The target is an MmpS family membrane protein from Streptomyces uncialis, and the sequence used may represent a single domain of it. The modelled binding site spans several strands and neighbouring loops.

Target sequence: MPTAEVTYVVTGRGTAEITYRPEGGTGAATVVREAALPWRKSIRLPVGKSPTVAVVLGESGGRAACTVAVRGEHVQRATATGSYGRATCGGERLG

Starting nanobody (VHH): QVQLVESGGGLVQAGGSLRLSCAASGYTSSISAMGWFRQAPGKEREGVAAMFYDDGLTLYADSVKGRFTISRDKGKNTVYLQMDSLKPEDTATYYCAAMIDSRTSSNWSHWGQGTQVTVSS

The predicted pose of the binder on its target:
């Protein structure tokens, strides 16, 4: 099965809960509780699957941004702000 | 199983420079990133600089861009933080951290004991 390199990055201050589609794209999403920022993860994702990463801020809020890159090319950015702010970054199914 | 030891902190006048070092030992082959974090009393810990090993990406806090530089000693598991043009606001305990890449998560999981940096006016 052909695959592509996918890179998730979350930047910002403090910590956040991060949920992402894991290596191989199989099974449940992976959750990182209280991830210290900045945070980055690279995976191999099969053609036909969509990359996704979500970030959720805690009660104290703040600001964080997610990005997704496929084969080194940035495909989406989004920003989370405020108490329990959230953002989701994803791409289209890999071709 | 990974141990991190910081050094190089101290007292310096505003405008001065310091160089922090962080040596990693143990099962260092699993380290995927090294970073510097800082925490001043009463403030939230913040990331200062990070280097990600797979592509050499470096990221800096906006407050230190152009003044601080993270670097790595190839062949050793040592990272440095060169801190130039220091300001009183840079006063904090500085921590080295390592990210261990795993199949289930990737997080800053190992931390040094911290080294104090004090910048006087």
């Amino acid at each position: 099965m052909p695959t592509a390199e996918v890179t998730y990055v979350v930047t910002g201050r403090g910590t956040a809960e991060i949920t992402y589609r894991p290596e191989g794209g199989t099974g449940a999403a992976t959750v990182v509780r209280e991830a210290a920022l900045p945070w980055r993860k690279s995976i191999r994702l099969p053609v036909g699957k969509s990359p996704t990463v979500a970030v959720v801020l805690g009660e104290s809020g703040g600001r964080a941004a997610c990005t997704v890159a496929v084969r080194g090319e940035h495909v989406q950015r989004a920003t989370a702000t405020g108490s329990y702010g959230r953002a989701t970054c994803g791409g289209e199914r890999l071709g | 199983q990974v141990q991190l030891v910081e050094s190089g902190g101290g007292l310096v006048q505003a405008g001065g420079s310091l160089r922090l070092s962080c040596a990693a030992s143990g099962y260092t082959s699993s380290i995927s990133a090294m970073g510097w974090f800082r925490q001043a009393p009463g403030k939230e810990r913040e990331g200062v600089a990070a280097m990600f090993y797979d592509d050499g990406l470096t990221l800096y806090a906006d407050s230190v861009k152009g003044r601080f530089t993270i670097s790595r000693d190839k062949g050793k598991n040592t990272v440095y933080l060169q801190m130039d043009s220091l300001k009183p606001e840079d006063t904090a305990t500085y921590y080295c951290a390592a990210m261990i890449d795993s199949r289930t998560s990737s997080n800053w999981s190992h931390w040094g004991q911290g080294t104090q940096v004090t910048v006087s006016s």

At the outset, the nanobody lay along the target stretch from Ala35 to Ser42, where a loop runs into a strand. CDR2 faced the target's Pro38 and Arg40, CDR3 met its Val32, Ala36, Trp39 and Lys41, and the framework reached its Arg13 and Ala36. Every structure and binding outcome here came from computation rather than experiment.

The first variant carried p.Asp54Ile in CDR2, where the aspartate had formed a salt bridge with target Arg40 and a hydrogen bond with target Ser42, close to the like-charged target Glu5. The mutation was predicted to be very harmful relative to the starting design. No reliable binding arrangement emerged, so there were no new contacts to inspect. A branched hydrophobic side chain probably suited these charged, polar surroundings poorly.

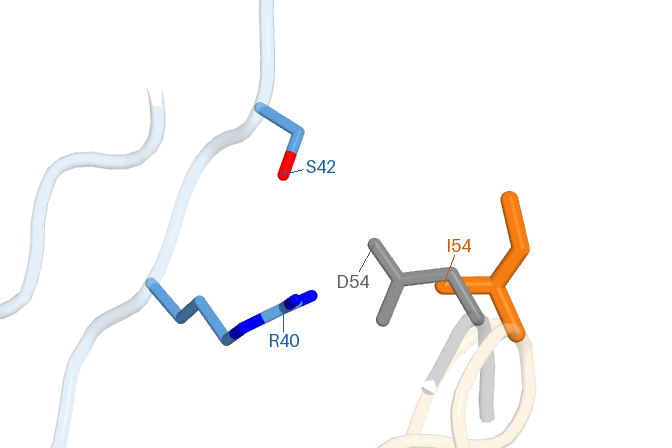
Close-up of p.Asp54Ile, with the old side chain in gray, the new one in orange, and target Arg40 and Ser42 in blue. These views use one predicted model apiece and draw its polar contacts as dashes; some don't hold up in repeat predictions, and the text doesn't count them.

Again on the starting design, p.Ala50Asn replaced a CDR2 alanine that only grazed target Pro38. The prediction marked it as harmful. The asparagine rested more fully against the proline, but that ring offers an amide no hydrogen-bonding partner, which may have made the closer contact costly.

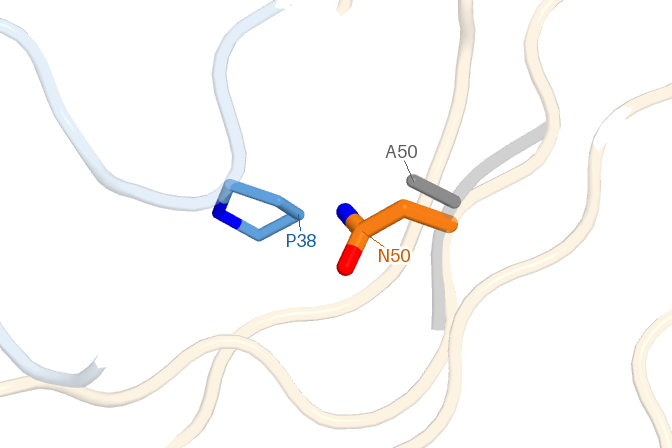
The p.Ala50Asn mutation beside target Pro38.

In CDR2, p.Phe52Asp exchanged a ring that lay against target Arg40 for a short acid. This was predicted to be severely harmful, and the starting design remained the running best. The variant could not be placed on the target with confidence. Although aspartate can pair with arginine, this position seemed to need a broad surface more than an opposite charge.

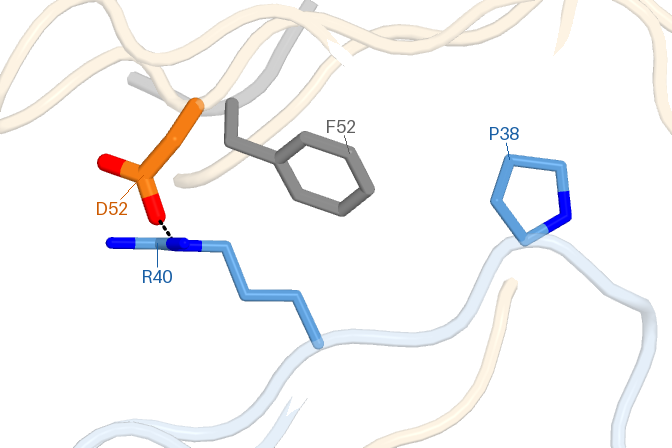
The p.Phe52Asp mutation with target Pro38 and Arg40.

With p.Phe52Trp, the same ring against target Arg40 gave way to a larger aromatic. Predicted to be helpful, the mutation entered the running best. The tryptophan contacted target Pro38, Trp39 and Arg40, and binder Leu57 also settled against that arginine. The wider indole probably covered more of the strand while keeping an aromatic face next to the positive charge.

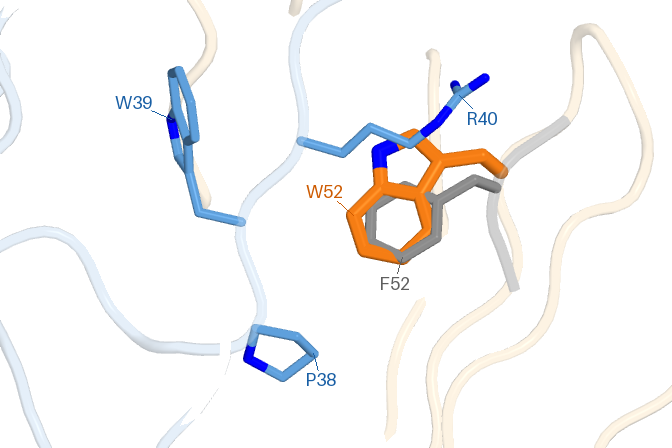
The p.Phe52Trp mutation with target Pro38, Trp39 and Arg40.

Next, p.Asp55Glu lengthened a CDR2 acid that formed a salt bridge with target Arg40. Its predicted effect was harmful, and it was dropped. Glutamate kept the bridge and leaned on the arginine, but it also approached target Glu5, while binder Thr104 lost a backbone hydrogen bond to target Thr30. Repulsion between the acids was a plausible cause.

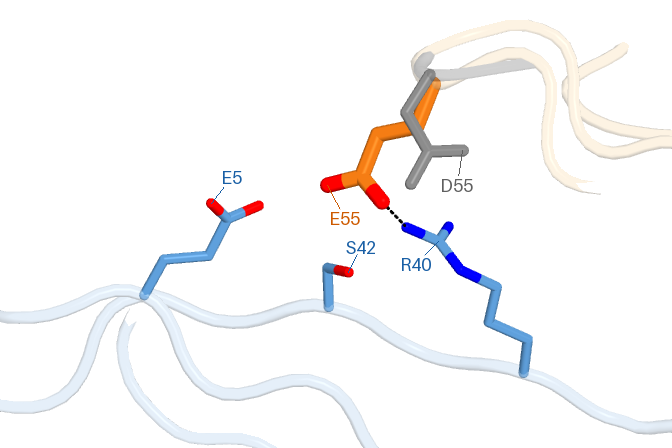
The p.Asp55Glu mutation among target Glu5, Arg40 and Ser42.

The CDR2 mutation p.Leu57Val shortened a side chain resting on target Arg40. It was predicted to be helpful and joined Trp52 in the running best. Valine still touched the arginine, although binder Asp54 lost its salt bridge to that residue and binder Trp108 lost its hydrogen bond to the backbone of target Ala36. These contacts did not explain the gain.

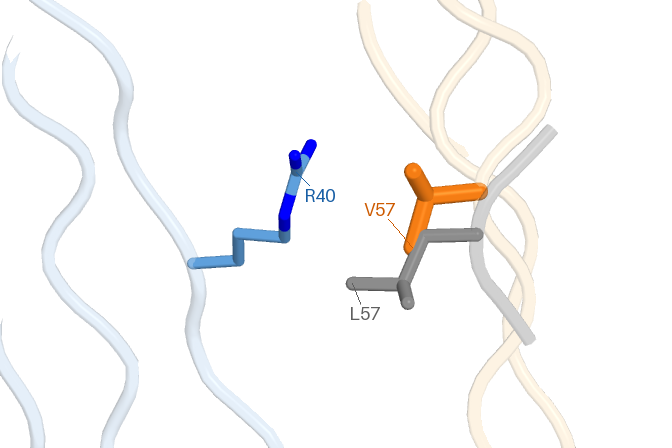
The p.Leu57Val mutation next to target Arg40.

On this new background, p.Asp55Glu was tried again, with the aspartate still paired to target Arg40. Once more it was predicted to be harmful. Glutamate traded the salt bridge for a hydrogen bond to target Ser42 and again sat near target Glu5. The framework gained backbone hydrogen bonds to target Gly14 and Leu37, but binder Leu59 left target Pro38. In both backgrounds, the extra length seemed to carry the charge too close to another acid.

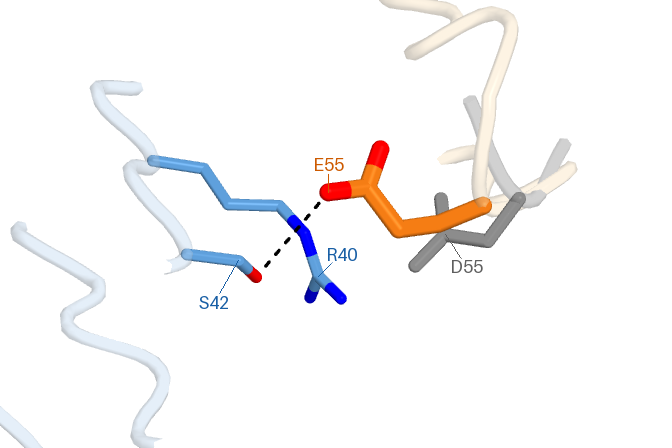
The p.Asp55Glu mutation with target Arg40 and Ser42.

Another variant, p.Trp52Glu, removed the indole, which by then lay against target Trp39 and Arg40 and hydrogen-bonded to the latter's backbone. The change was predicted to be highly harmful. Modelling yielded no dependable complex, as with aspartate here, suggesting that a longer acid could not stand in for the aromatic surface either.

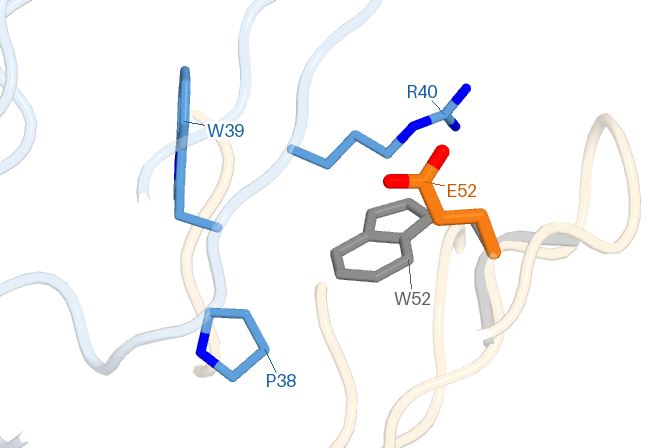
The p.Trp52Glu variant laid onto the earlier design's pose, with target Pro38, Trp39 and Arg40.

In CDR3, p.Trp108Phe altered a residue that covered target Ala36 and donated a hydrogen bond to the backbone of target Pro38. A harmful effect was predicted, so tryptophan stayed. Phenylalanine preserved the alanine contact but has no ring NH to donate, and the missing bond likely accounted for the setback.

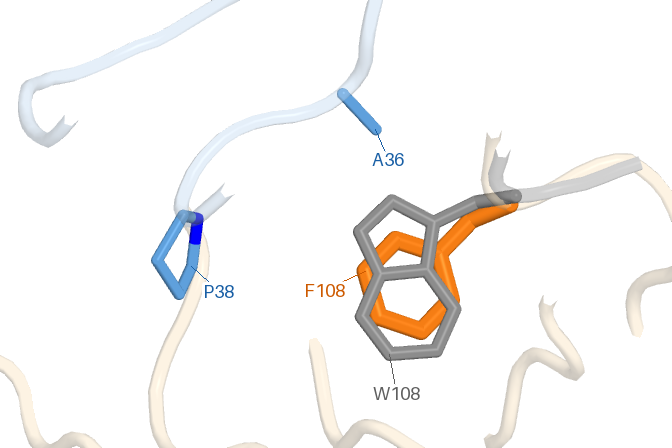
The p.Trp108Phe mutation with target Ala36 and Pro38.

The p.Val57Tyr variant put a large aromatic where valine had touched target Arg40. It was predicted to be harmless, with no clear gain, and valine was retained. Tyrosine also lay against the arginine, and binder Asp54 recovered its salt bridge there. The position apparently had room for bulk without rewarding it.

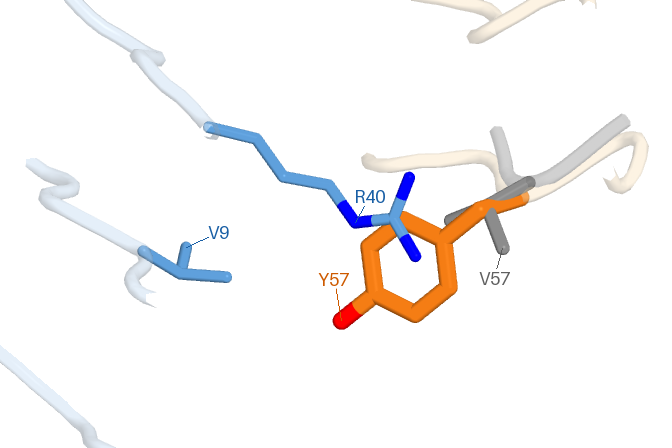
The p.Val57Tyr mutation with target Val9 and Arg40.

The reversion p.Trp52Phe replaced the side chain that contacted target Trp39 and Arg40 and bonded to the arginine's backbone. Going back was predicted to be harmful. Phenylalanine held only the packing against Arg40, supporting the idea that tryptophan's greater reach, and perhaps its NH, mattered.

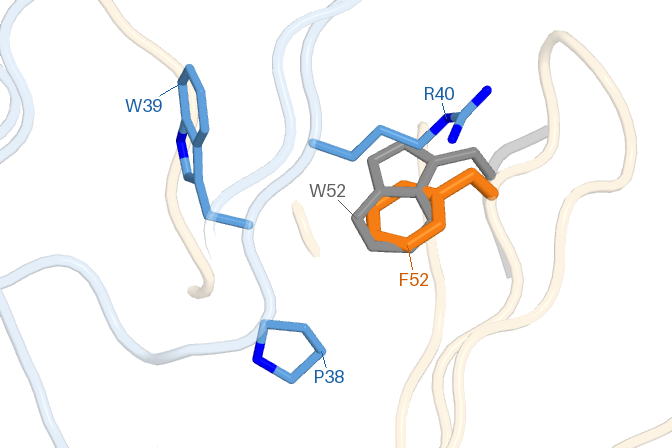
The p.Trp52Phe mutation beside target Pro38, Trp39 and Arg40.

Then p.Asp54Glu extended an aspartate that now made only glancing contact with target Arg40. The mutation came out as harmless in the prediction and left the running best unchanged. Glutamate found no consistent partner on the target. Set beside the isoleucine result, from an earlier background, this suggested that polarity or negative charge mattered more here than a particular bond.

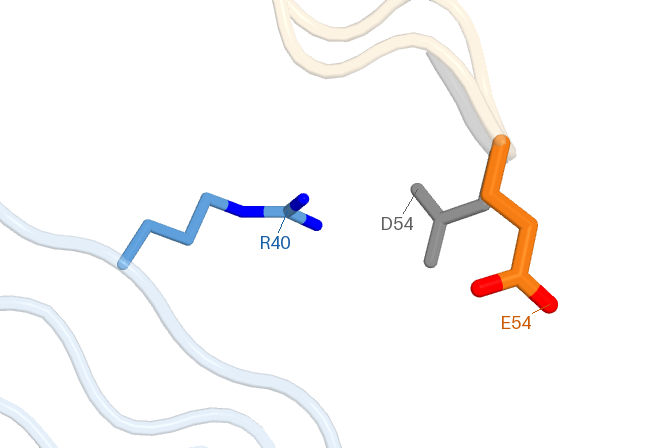
The p.Asp54Glu mutation near target Arg40.

In CDR3, p.Thr104Ile replaced a threonine that brushed target Thr30. It was predicted to be harmless but no better, and was not carried forward. The new residue made backbone hydrogen bonds to target Tyr20 and Thr30, while binder Arg45 and Gly47 paired with the backbone of target Gly14 and Leu37, respectively. Main-chain bonds need no specific side chain, which may explain the tolerance.

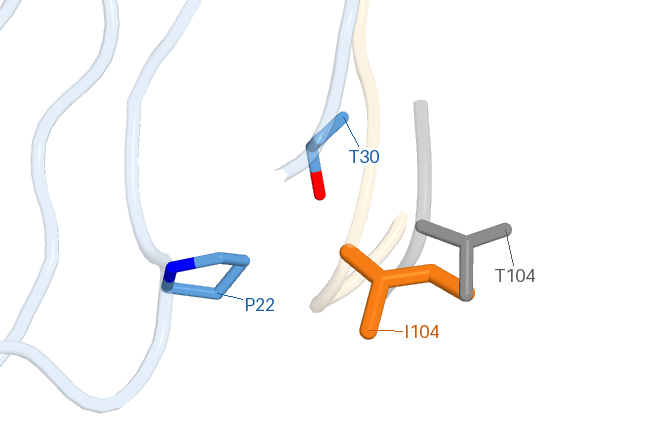
The p.Thr104Ile mutation with target Pro22 and Thr30.

One position along, p.Ser105Tyr enlarged a serine that scarcely reached target Tyr20 and Thr30. This mutation was predicted to be helpful and was added to the running best. Tyrosine lay against target Val32. Elsewhere, binder Arg103 gained a salt bridge with target Glu23, binder Thr104 met target Pro22, and framework Glu44 hydrogen-bonded to target Ser60. The ring probably supplied hydrophobic contact beyond serine's reach and may have helped seat the loop.

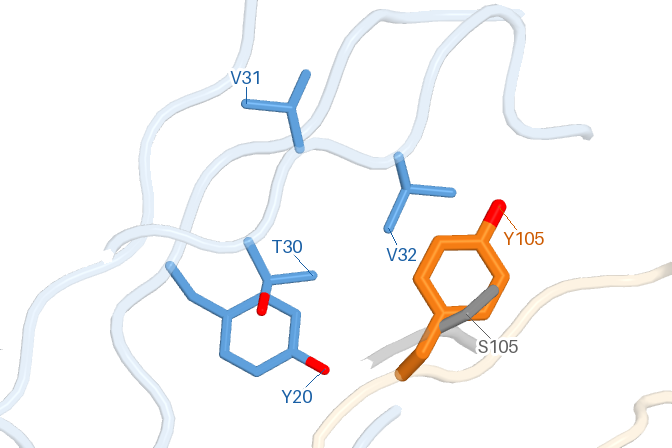
The p.Ser105Tyr mutation with target Tyr20, Thr30, Val31 and Val32.

With p.Tyr105Arg, the ring on target Val32 became a long, charged side chain. The swap was predicted to be harmful, and tyrosine was kept. Arginine lost the valine contact and merely skimmed target Tyr20, Thr30 and Lys41. Size alone thus seemed insufficient, and a positive charge near the lysine may have added a penalty.

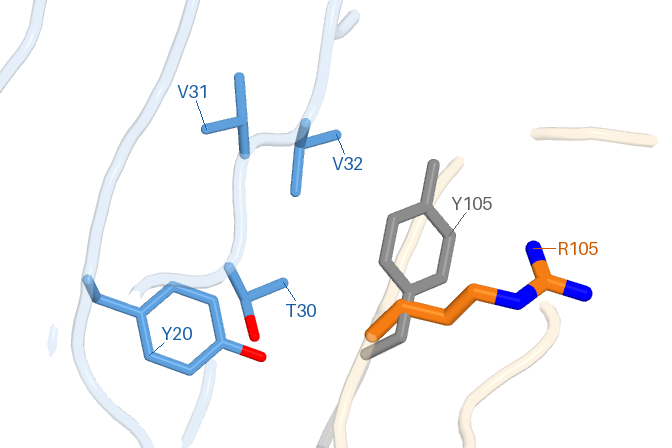
The p.Tyr105Arg mutation with target Tyr20, Thr30, Val31 and Val32.

The CDR3 mutation p.Ser106Glu changed a serine that made a backbone hydrogen bond to target Trp39 and sat against target Lys41. It was predicted to be harmful. Glutamate kept the backbone bond and both touched and hydrogen-bonded to target Tyr20, while binder Asn107 gained contacts along target Glu34 to Ala36. However, binder Leu59, Ser102 and Arg103 lost their respective interactions with target Pro38, Lys41 and Glu23. The larger residue may have shifted the loop at the expense of the wider interface.

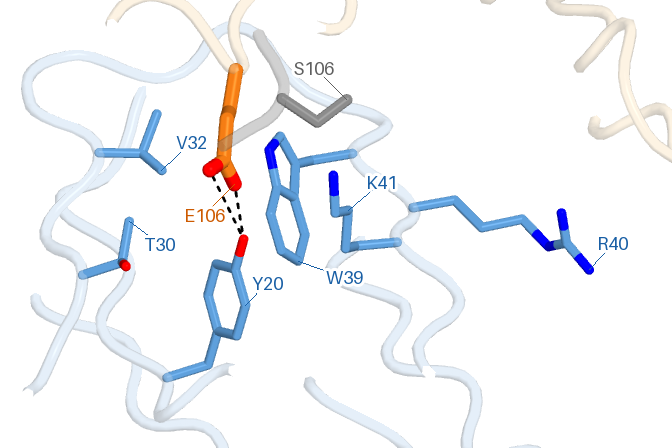
The p.Ser106Glu mutation amid target residues including Tyr20, Trp39 and Lys41.

The overall best design carried p.Phe52Trp/p.Leu57Val/p.Ser105Tyr, a combination predicted to be very helpful relative to the start.

Final sequence: QVQLVESGGGLVQAGGSLRLSCAASGYTSSISAMGWFRQAPGKEREGVAAMWYDDGVTLYADSVKGRFTISRDKGKNTVYLQMDSLKPEDTATYYCAAMIDSRTYSNWSHWGQGTQVTVSS

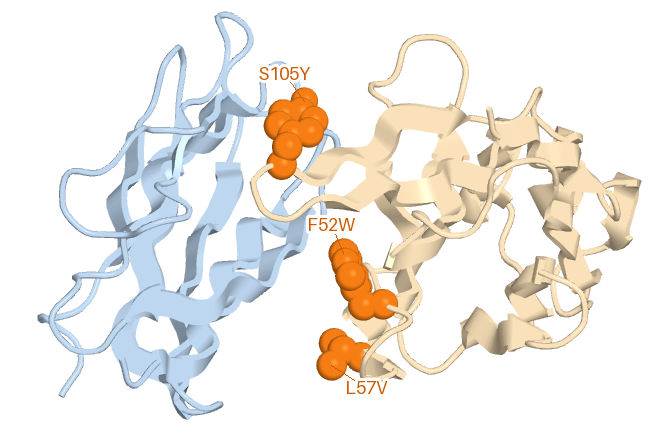
The whole final complex, with the target in pale blue, the binder in pale orange, and side chains that differ from the start as orange spheres.

Around target Arg40, the predictions favored a binder with tryptophan at 52, a short aspartate at 55 and valine at 57, where tyrosine did about as well. In CDR3 they favored tyrosine at 105 against target Val32, a small serine at 106, and tryptophan at 108 to cover target Ala36 and bond to the backbone of target Pro38. Salt bridges from binder Glu46, Asp101 and Arg103 to target Arg13, Lys41 and Glu23, respectively, also supported the modelled interface, though those positions were never varied. Binder position 54 accepted either acid, and 104 accepted threonine or isoleucine.

The predictions argued most strongly against an acid at binder position 52 or isoleucine at 54. They also disfavored asparagine at 50, phenylalanine in place of tryptophan at 52 or 108, glutamate at 55 or 106, and arginine at 105.